Student: The target is the tail assembly chaperone from Herbiconiux: MTSPIDDFDAILDAAESAERAPVELEVALGDQVVTFEFIPMDGLEYSDLVATHPPRPTAQTDAGVGFNSHAAVRDLPVKYIRRVVDGERREITQEQWDRAFSRFLGRDVELAATCLWGVNFYTPNARVQQLKKA

The starting binder is: SDNSEALKILQIIFQKLVGRPGVEDSPEAKEILKKFLKLIEEDDDADPEAYIDLFHEAIKFLQKN

Predicted starting complex, target first:
């Protein structure tokens, strides 16, 4: 018995209503711990962000992830970054991100870049296999 | 597999960021590194949810150390 007709519209409706799984990162800014939330990007926007930040020849991390993730996360559109304050998500402006990022230490930059790559590449790779095995 | 290659990249980043006295020898760091090695060895047999869980665990550990 073949499967019934596939309902692609129902699949799309469910996908459109699903929240994208983000990652949180705590950064020390002055004497405060600020929590940022990185949201998976629309795929074409991520692809364009990657394409406009080519890997640096001497950077080992860039060779691994395939782009200059440090510069890319600095230039991340702020609709994909939120602050988390007492469990509430708050939008930030590009000016606020630029100012916050200017205070990041090298370690903060590494972690933010890892979050960008993680939610847009690492986690989605695993999720396809997760769904296949379900 | 594609998951194992991405995992190896994450492992390199993790080892770079924990490579300092007091952190790299901690039981928690060693436990996370064991999870990386286990998943790499299991490759396509590994539970994909474990890859996702390990990413979040690694980020949480790194941000506090």
């Amino acid at each position: 018995m073949t499967s019934p007709i596939d309902d692609f519209d129902a699949i799309l409706d469910a996908a459109e209503s699903a929240e994208r799984a983000p990652v949180e990162l705590e950064v020390a800014l002055g004497d405060q711990v600020v929590t940022f939330e990185f949201i998976p990007m629309d795929g074409l926007e991520y692809s364009d962000l990657v394409a406009t930040h080519p890997p640096r020849p001497t950077a080992q991390t860039d060779a691994g992830v395939g782009f200059n993730s440090h510069a890319a996360v600095r230039d991340l559109p702020v609709k994909y970054i939120r602050r988390v304050v007492d469990g509430e998500r708050r939008e930030i402006t590009q000016e606020q991100w630029d100012r916050a990022f200017s205070r990041f230490l090298g370690r903060d930059v590494e972690l933010a870049a890892t979050c960008l790559w993680g939610v847009n590449f690492y986690t989605p790779n695993a999720r396809v296999q997760q769904l296949k095995k379900a | 597999s594609d998951n194992s290659e991405a995992l190896k990249i994450l492992q390199i980043i993790f080892q770079k960021l924990v490579g300092r006295p007091g952190v790299e020898d901690s039981p928690e760091a060693k436990e996370i590194l064991k999870k990386f090695l286990k998943l790499i060895e299991e490759d396509d047999d590994a539970d994909p949810e474990a890859y996702i869980d390990l990413f979040h665990e690694a980020i949480k550990f790194l941000q506090k150390n």

Tutor: Every structure here, and every gain, loss or tie, is a computational estimate rather than a measurement.

Student: Is binding better after H56Y, or not?

Tutor: It's predicted to be far worse. His56, in the binder's third helix, rests against target Val23. With the larger tyrosine, no reliable placement of the binder emerges, so the contacts can't show why. The starting sequence stays as the working design.

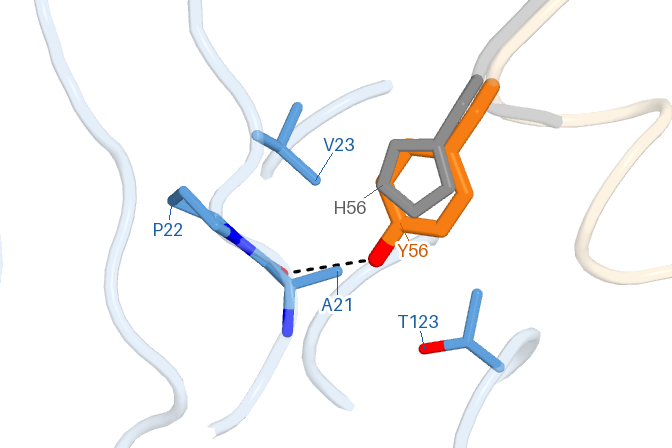
H56Y near target Ala21, Pro22, Val23 and Thr123, with the old side chain gray, the new one orange and target residues blue. Here and below, any dashes link polar atoms that lie close in one sampled model; the text follows the consensus of the predictions, so the two can differ.

Student: Tell me if D2E compromises binding.

Tutor: No, predicted binding is about the same. At the start of the first helix, either acid only grazes target Asn125, so the extra length seems to add nothing. Asp2 stays.

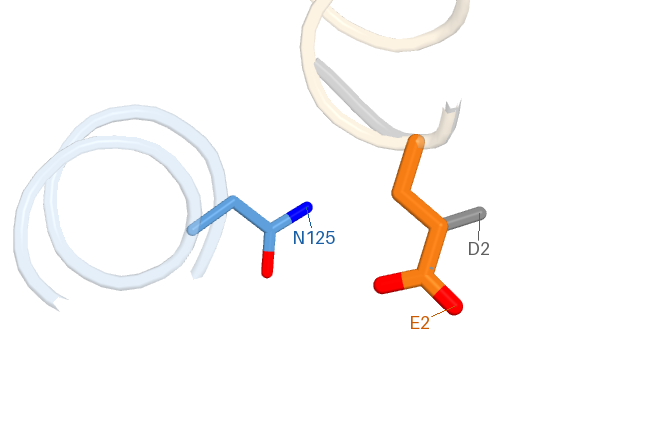
D2E beside target Asn125.

Student: How does the variant with D45Q, A46E, E49Q and H56K fare against the working design?

Tutor: It fares worse in the predictions. Loop positions 45 and 46 keep their contacts with target Lys133, while binder Gln49 and Gln63 gain hydrogen bonds to target Gln130 and Glu26. Lys56, however, loses the histidine's contact with target Val23. That may contribute, but no substitution is isolated, and none is kept.

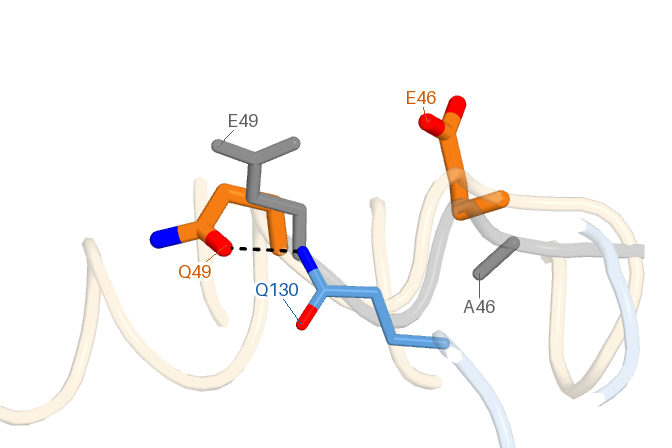
A46E and E49Q, with target Gln130.

Student: Assume A6E, L10P, I12L and N65K were introduced. Is binding predicted to drop?

Tutor: Yes, steeply, with no dependable complex, so they are dropped. Binder Ala6 and Leu10 lie against target Trp117 and Tyr122, Ile12 meets target Gln60, and Asn65's backbone bonds to target Arg107. A helix-breaking proline and a charge beside aromatic rings are both plausible culprits.

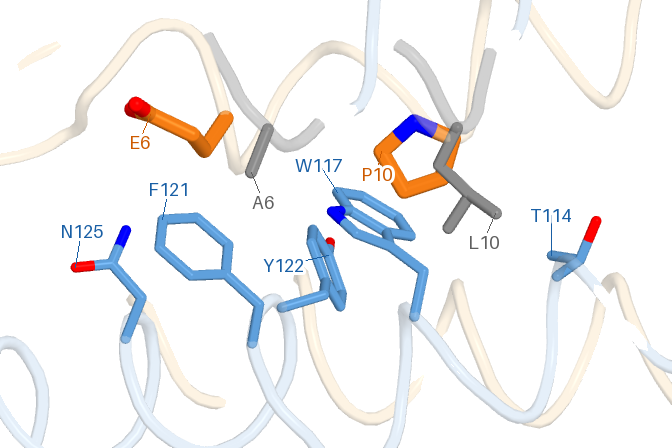
A6E and L10P among target Thr114, Trp117, Phe121, Tyr122 and Asn125.

Student: Do I9T and L17I together improve binding, or not?

Tutor: They don't; the prediction is far worse, and the pair is set aside. In the first helix, Ile9 covers target Gly64 and Trp117, while Leu17 touches target Glu110 and Leu111 and makes a backbone hydrogen bond to Arg107. The variant has no trustworthy bound structure, and the old contacts don't explain why.

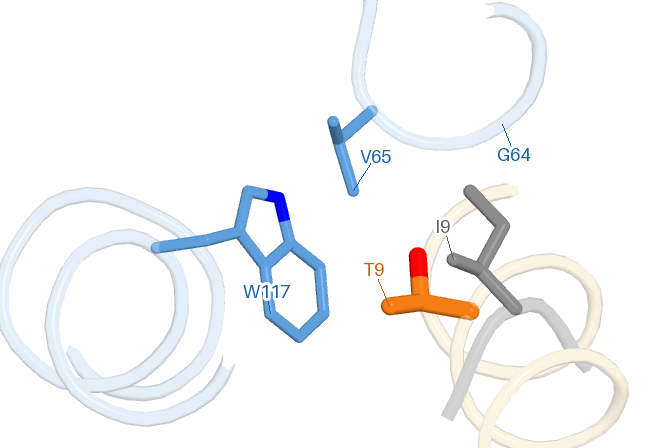
I9T near target Gly64, Val65 and Trp117.

Student: Tell me whether F55W compromises binding.

Tutor: Yes, severely, according to the prediction, and the binder's position becomes uncertain. Phe55, in the third helix, nestles among target Val23, Gly118 and Tyr122. Glycine leaves a hollow on a helix surface that may fit one ring but not tryptophan's two. Phe55 stays.

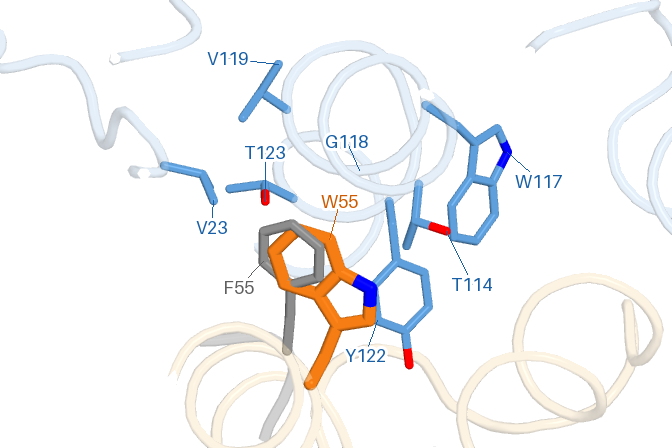
F55W amid target Val23, Thr114, Trp117, Gly118, Tyr122 and their neighbors.

Student: How does a variant carrying I12H, L17K, F55V and N65W compare?

Tutor: It is predicted to fare far worse, with no convincing placement, and is discarded. Binder Ile12 and Asn65 had contacted target Gln60 and Arg107. Lys17 would bring positive charge near that arginine, and Val55 could underfill the phenylalanine's hollow, though the blame can't be divided.

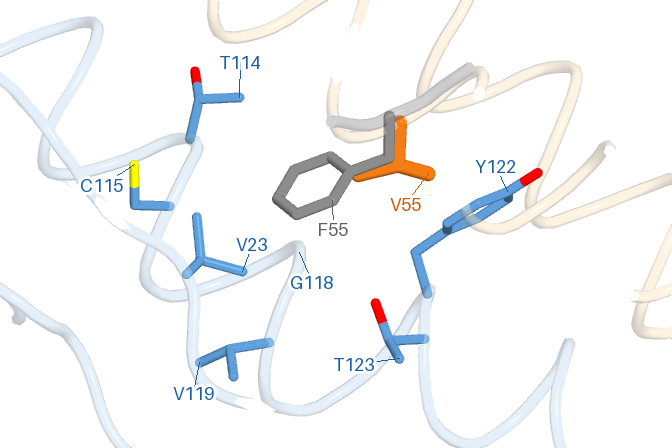
F55V amid target Val23, Gly118, Tyr122 and their neighbors.

Student: Suppose we make A6N, I9T, P21S and Q63N. Is binding predicted to drop?

Tutor: No, it's predicted to rise, and this becomes the working design. Asn6 adds target Phe121 to its contacts with Trp117 and Tyr122. Thr9 still covers target Gly64 and Trp117, and Ser21, like the proline, makes no lasting contact.

Near the third helix's end, Gln63 had bonded to the backbone of target Glu26. The shorter Asn63 bonds to both the Glu24 and Glu26 backbones and touches Leu25, suggesting that its amide suits this strand edge. Elsewhere, binder Ile52 gains target Arg127 and binder Arg20 no longer crowds target Arg107, while Leu7 and His56 lose their close contacts. The credit belongs to the set.

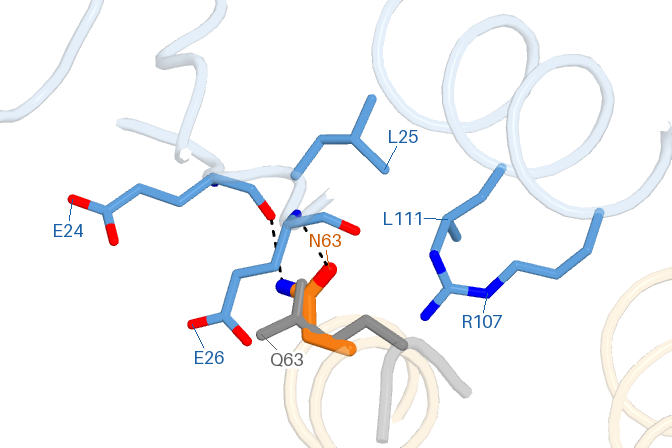
Q63N with target Glu24, Leu25, Glu26, Arg107 and Leu111.

Student: Is binding better after L17I alone, or not?

Tutor: Better, yes, by prediction, so it is carried forward. Leu17 now touches target Arg107 and Glu110, whereas Ile17 touches Glu110 and Leu111, perhaps a better hydrophobic match. Binder Phe55 gains target Thr123, and Ala46 loses its backbone bond to target Lys133. The design now holds both I9T and L17I, which did badly in the starting sequence, so their effect evidently depends on the other residues.

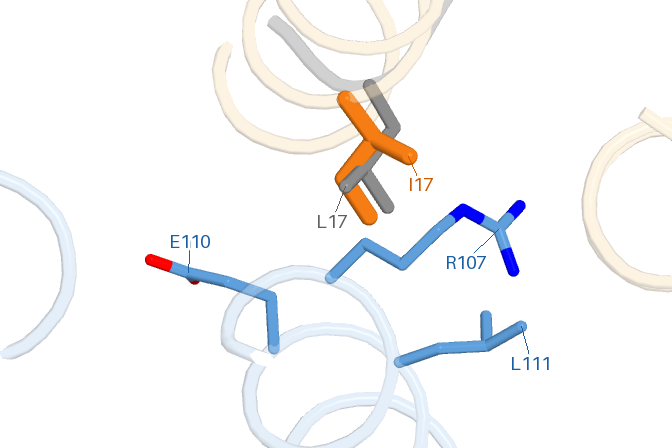
L17I against target Arg107, Glu110 and Leu111.

Student: Tell me if R20M with H56Y compromises binding.

Tutor: It doesn't; it's predicted to strengthen it, and both join the working design. Binder Arg20 had a salt bridge with target Glu110. Met20 instead lies along target Gly106, Arg107 and Glu110, probably benefiting from being flexible and uncharged beside an arginine. His56 only skimmed the target, but Tyr56 bonds to the backbone of target Pro22 and rests on Val23. Binder Asn65 also regains its backbone bond to target Arg107. Since H56Y alone hurt the starting design, tyrosine is no universal improvement here.

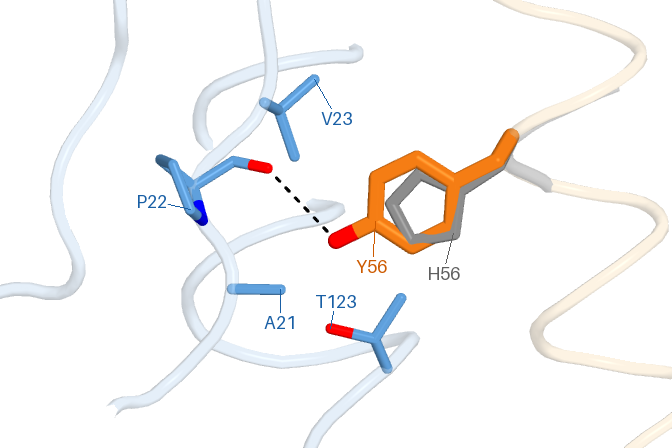
H56Y beside target Ala21, Pro22, Val23 and Thr123.

Student: How does the T9Y variant fare against the working design?

Tutor: Far worse in the predictions, which give it no settled position. Binder Thr9 bonds to the backbone of target Gly64 and fits against that residue and Trp117. The space is probably too tight for a tyrosine ring, so Thr9 stays.

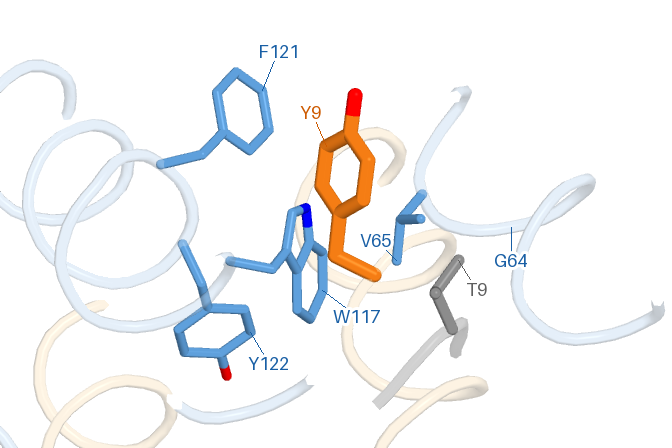
T9Y laid onto the earlier design's pose, with target Gly64, Val65, Trp117, Phe121 and Tyr122.

Student: Assume I12V, K16I, S21E and A46Y were introduced. Is binding predicted to drop?

Tutor: Yes, sharply, leaving no credible complex, so none is kept. Binder Lys16 forms a salt bridge with target Glu110, which isoleucine cannot do. Ser21 now bonds to target Arg107, Ile12 touches target Gln60, and Ala46 just brushes target Lys133. Losing the salt bridge is one possible cause.

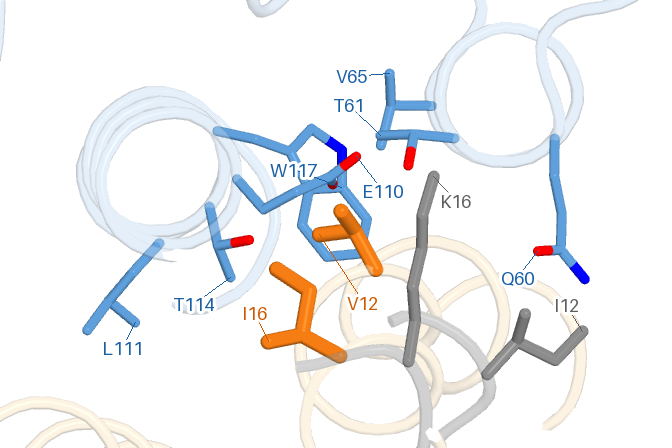
K16I and I12V laid onto the earlier design's pose, near target Gln60, Glu110 and their neighbors.

Student: Is binding better after L7E, or not?

Tutor: Not better; it's predicted to be about unchanged. Binder Leu7 hardly reaches target Tyr122. Glu7 hydrogen-bonds to it, but binder Asn3 loses its contact with target Ala126. A hydrogen bond at the rim competes with water and may be worth little. Leu7 stays.

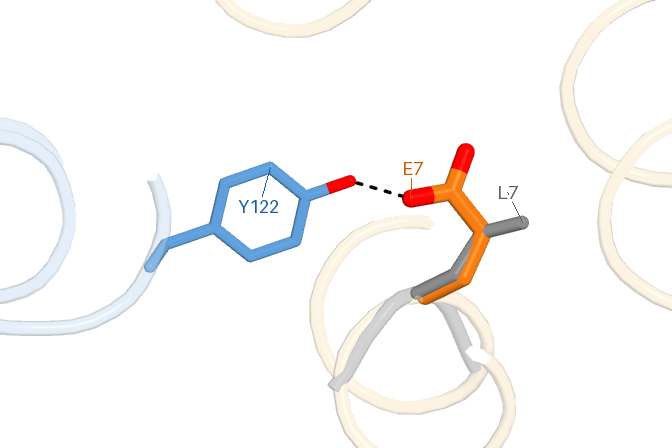
L7E beside target Tyr122.

Student: Tell me if L7Y, T9M, D44R and I52L compromise binding.

Tutor: Yes, predicted binding is badly compromised, with no reliable docking, and all are rejected. Binder Leu7 is peripheral, but Met9 puts a long side chain in the snug site by target Gly64. Arg44 brings positive charge near target Lys133, to which Asp44's backbone bonds. Leu52 reshapes a side chain that meets target Thr123, Ala126 and Arg127. Any of these could matter.

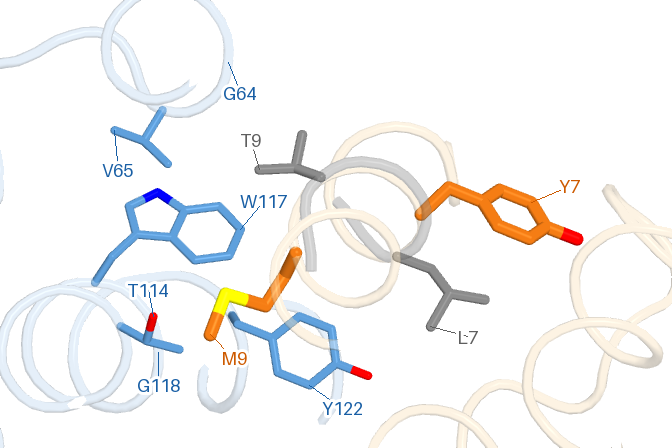
T9M and L7Y, with target Gly64, Trp117, Tyr122 and their neighbors.

Student: How does the variant with T9I, I13Q, L37D and Y56K fare?

Tutor: About equally, as modelled, so the working design stands. Ile9 gives up the hydrogen bond to target Gly64 but still covers it and Trp117. Ile13 touched target Thr61 and Thr114, whereas Gln13 bonds to Thr114 and touches Trp117. Position 37, in the second helix, has no stable target contact either way. Lys56 loses the tyrosine's contacts and sits near the like-charged target Arg127. Binder Ile17 and Phe55 also lose target Arg107 and Thr123, respectively. Gains and losses may cancel.

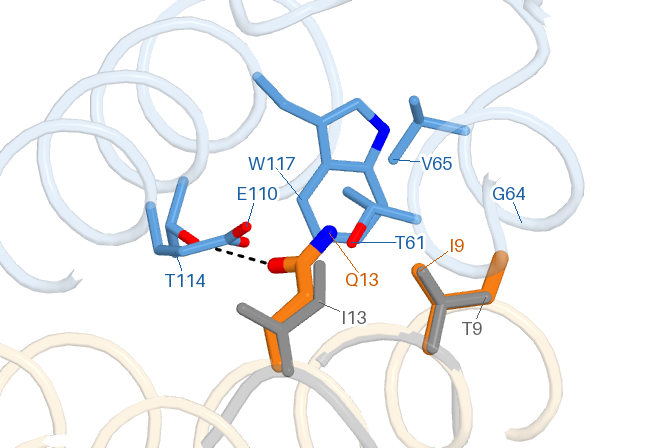
I13Q and T9I, with target Thr61, Gly64, Thr114, Trp117 and their neighbors.

Student: Suppose N6M, F55T, N63Y and N65E go in. Is binding predicted to drop?

Tutor: Yes, heavily, and the binder finds no clear placement, so they are left out. Binder Asn6 had met the target's aromatic patch, and Asn65's backbone had bonded to target Arg107. Thr55 removes the ring over target Gly118, and Tyr63 removes the amide bonding to the target's strand. These two look costly, though neither is isolated.

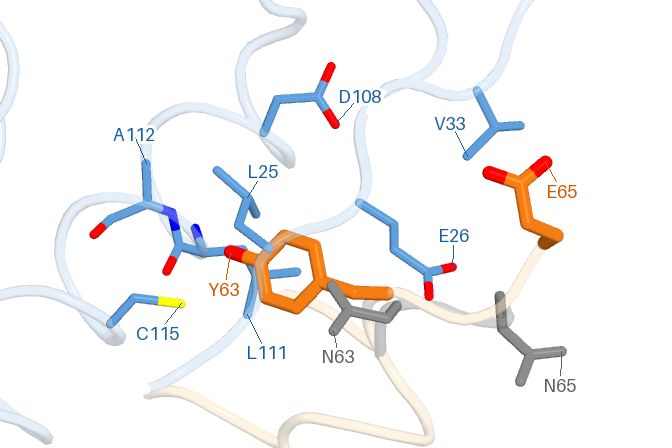
N63Y and N65E laid onto the earlier design's pose, near target Leu25, Glu26, Asp108, Leu111 and their neighbors.

Student: Is binding better after L10F, Y56K, L62R and N65Q, or not?

Tutor: It's predicted to be far worse, so they aren't kept. Phe10 adds target Thr114 to the leucine's contacts with Trp117 and Tyr122, but Lys56 and Gln65 lose hold of the target. Arg62 still touches target Leu111, yet trades a backbone bond to Arg107 for a like-charge encounter with it. Binder Ser21 loses its bond to that arginine too. Disruption around target Arg107 is a plausible, unproven cause.

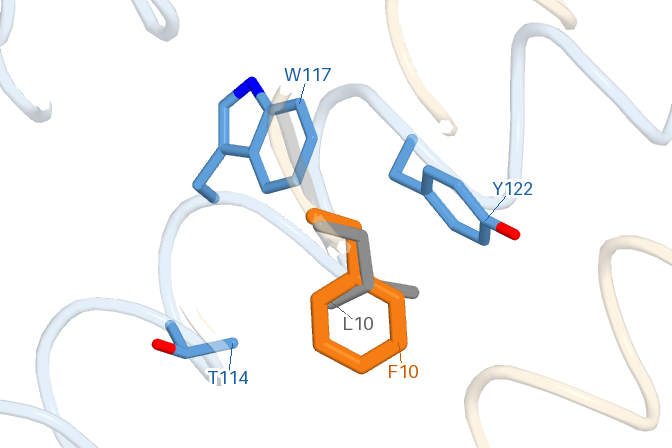
L10F against target Thr114, Trp117 and Tyr122.

Student: Which design is best overall?

Tutor: The one carrying A6N, I9T, L17I, R20M, P21S, H56Y and Q63N. It is predicted to bind far better than the start, with a confidently modelled interface: SDNSENLKTLQIIFQKIVGMSGVEDSPEAKEILKKFLKLIEEDDDADPEAYIDLFYEAIKFLNKN

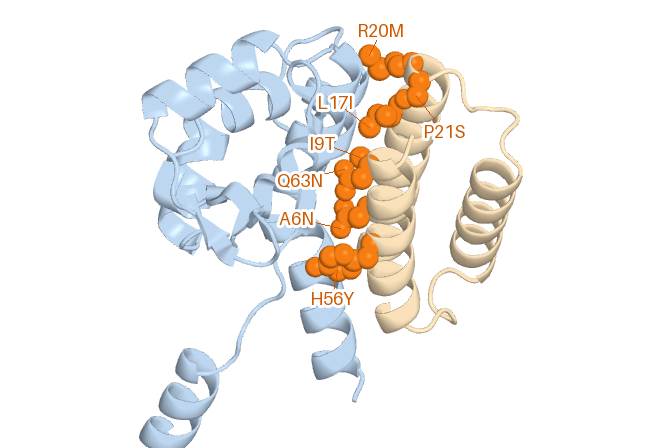
The whole final complex, with the target pale blue, the binder pale orange and side chains that differ from the start as orange spheres.

Student: What does this target want from a binder?

Tutor: The predictions favor the first and third helices closing around the target's Trp117 and Tyr122. Binder Asn6, Leu10, Tyr51 and Ile52 line that region, with phenylalanine at 55 over target Gly118 and a compact threonine or isoleucine at 9 by target Gly64.

Around target Arg107, Glu110 and Leu111, they favor hydrophobic Ile17, Met20 and Leu62, with Lys16 supplying a salt bridge and Ser21 a hydrogen bond. Asn63 and Tyr56 bond to the target's backbone from Pro22 to Glu26, although the tyrosine's value depends on context. Positions 2 and 7 are more forgiving.

They disfavor bulk at 9 and replacing Phe55, and, less certainly, proline at 10, losing Lys16 or adding positive charge beside target Arg107. Extra hydrogen bonds alone don't ensure a predicted gain, and a substitution that hurts in one sequence can belong to a better design in another.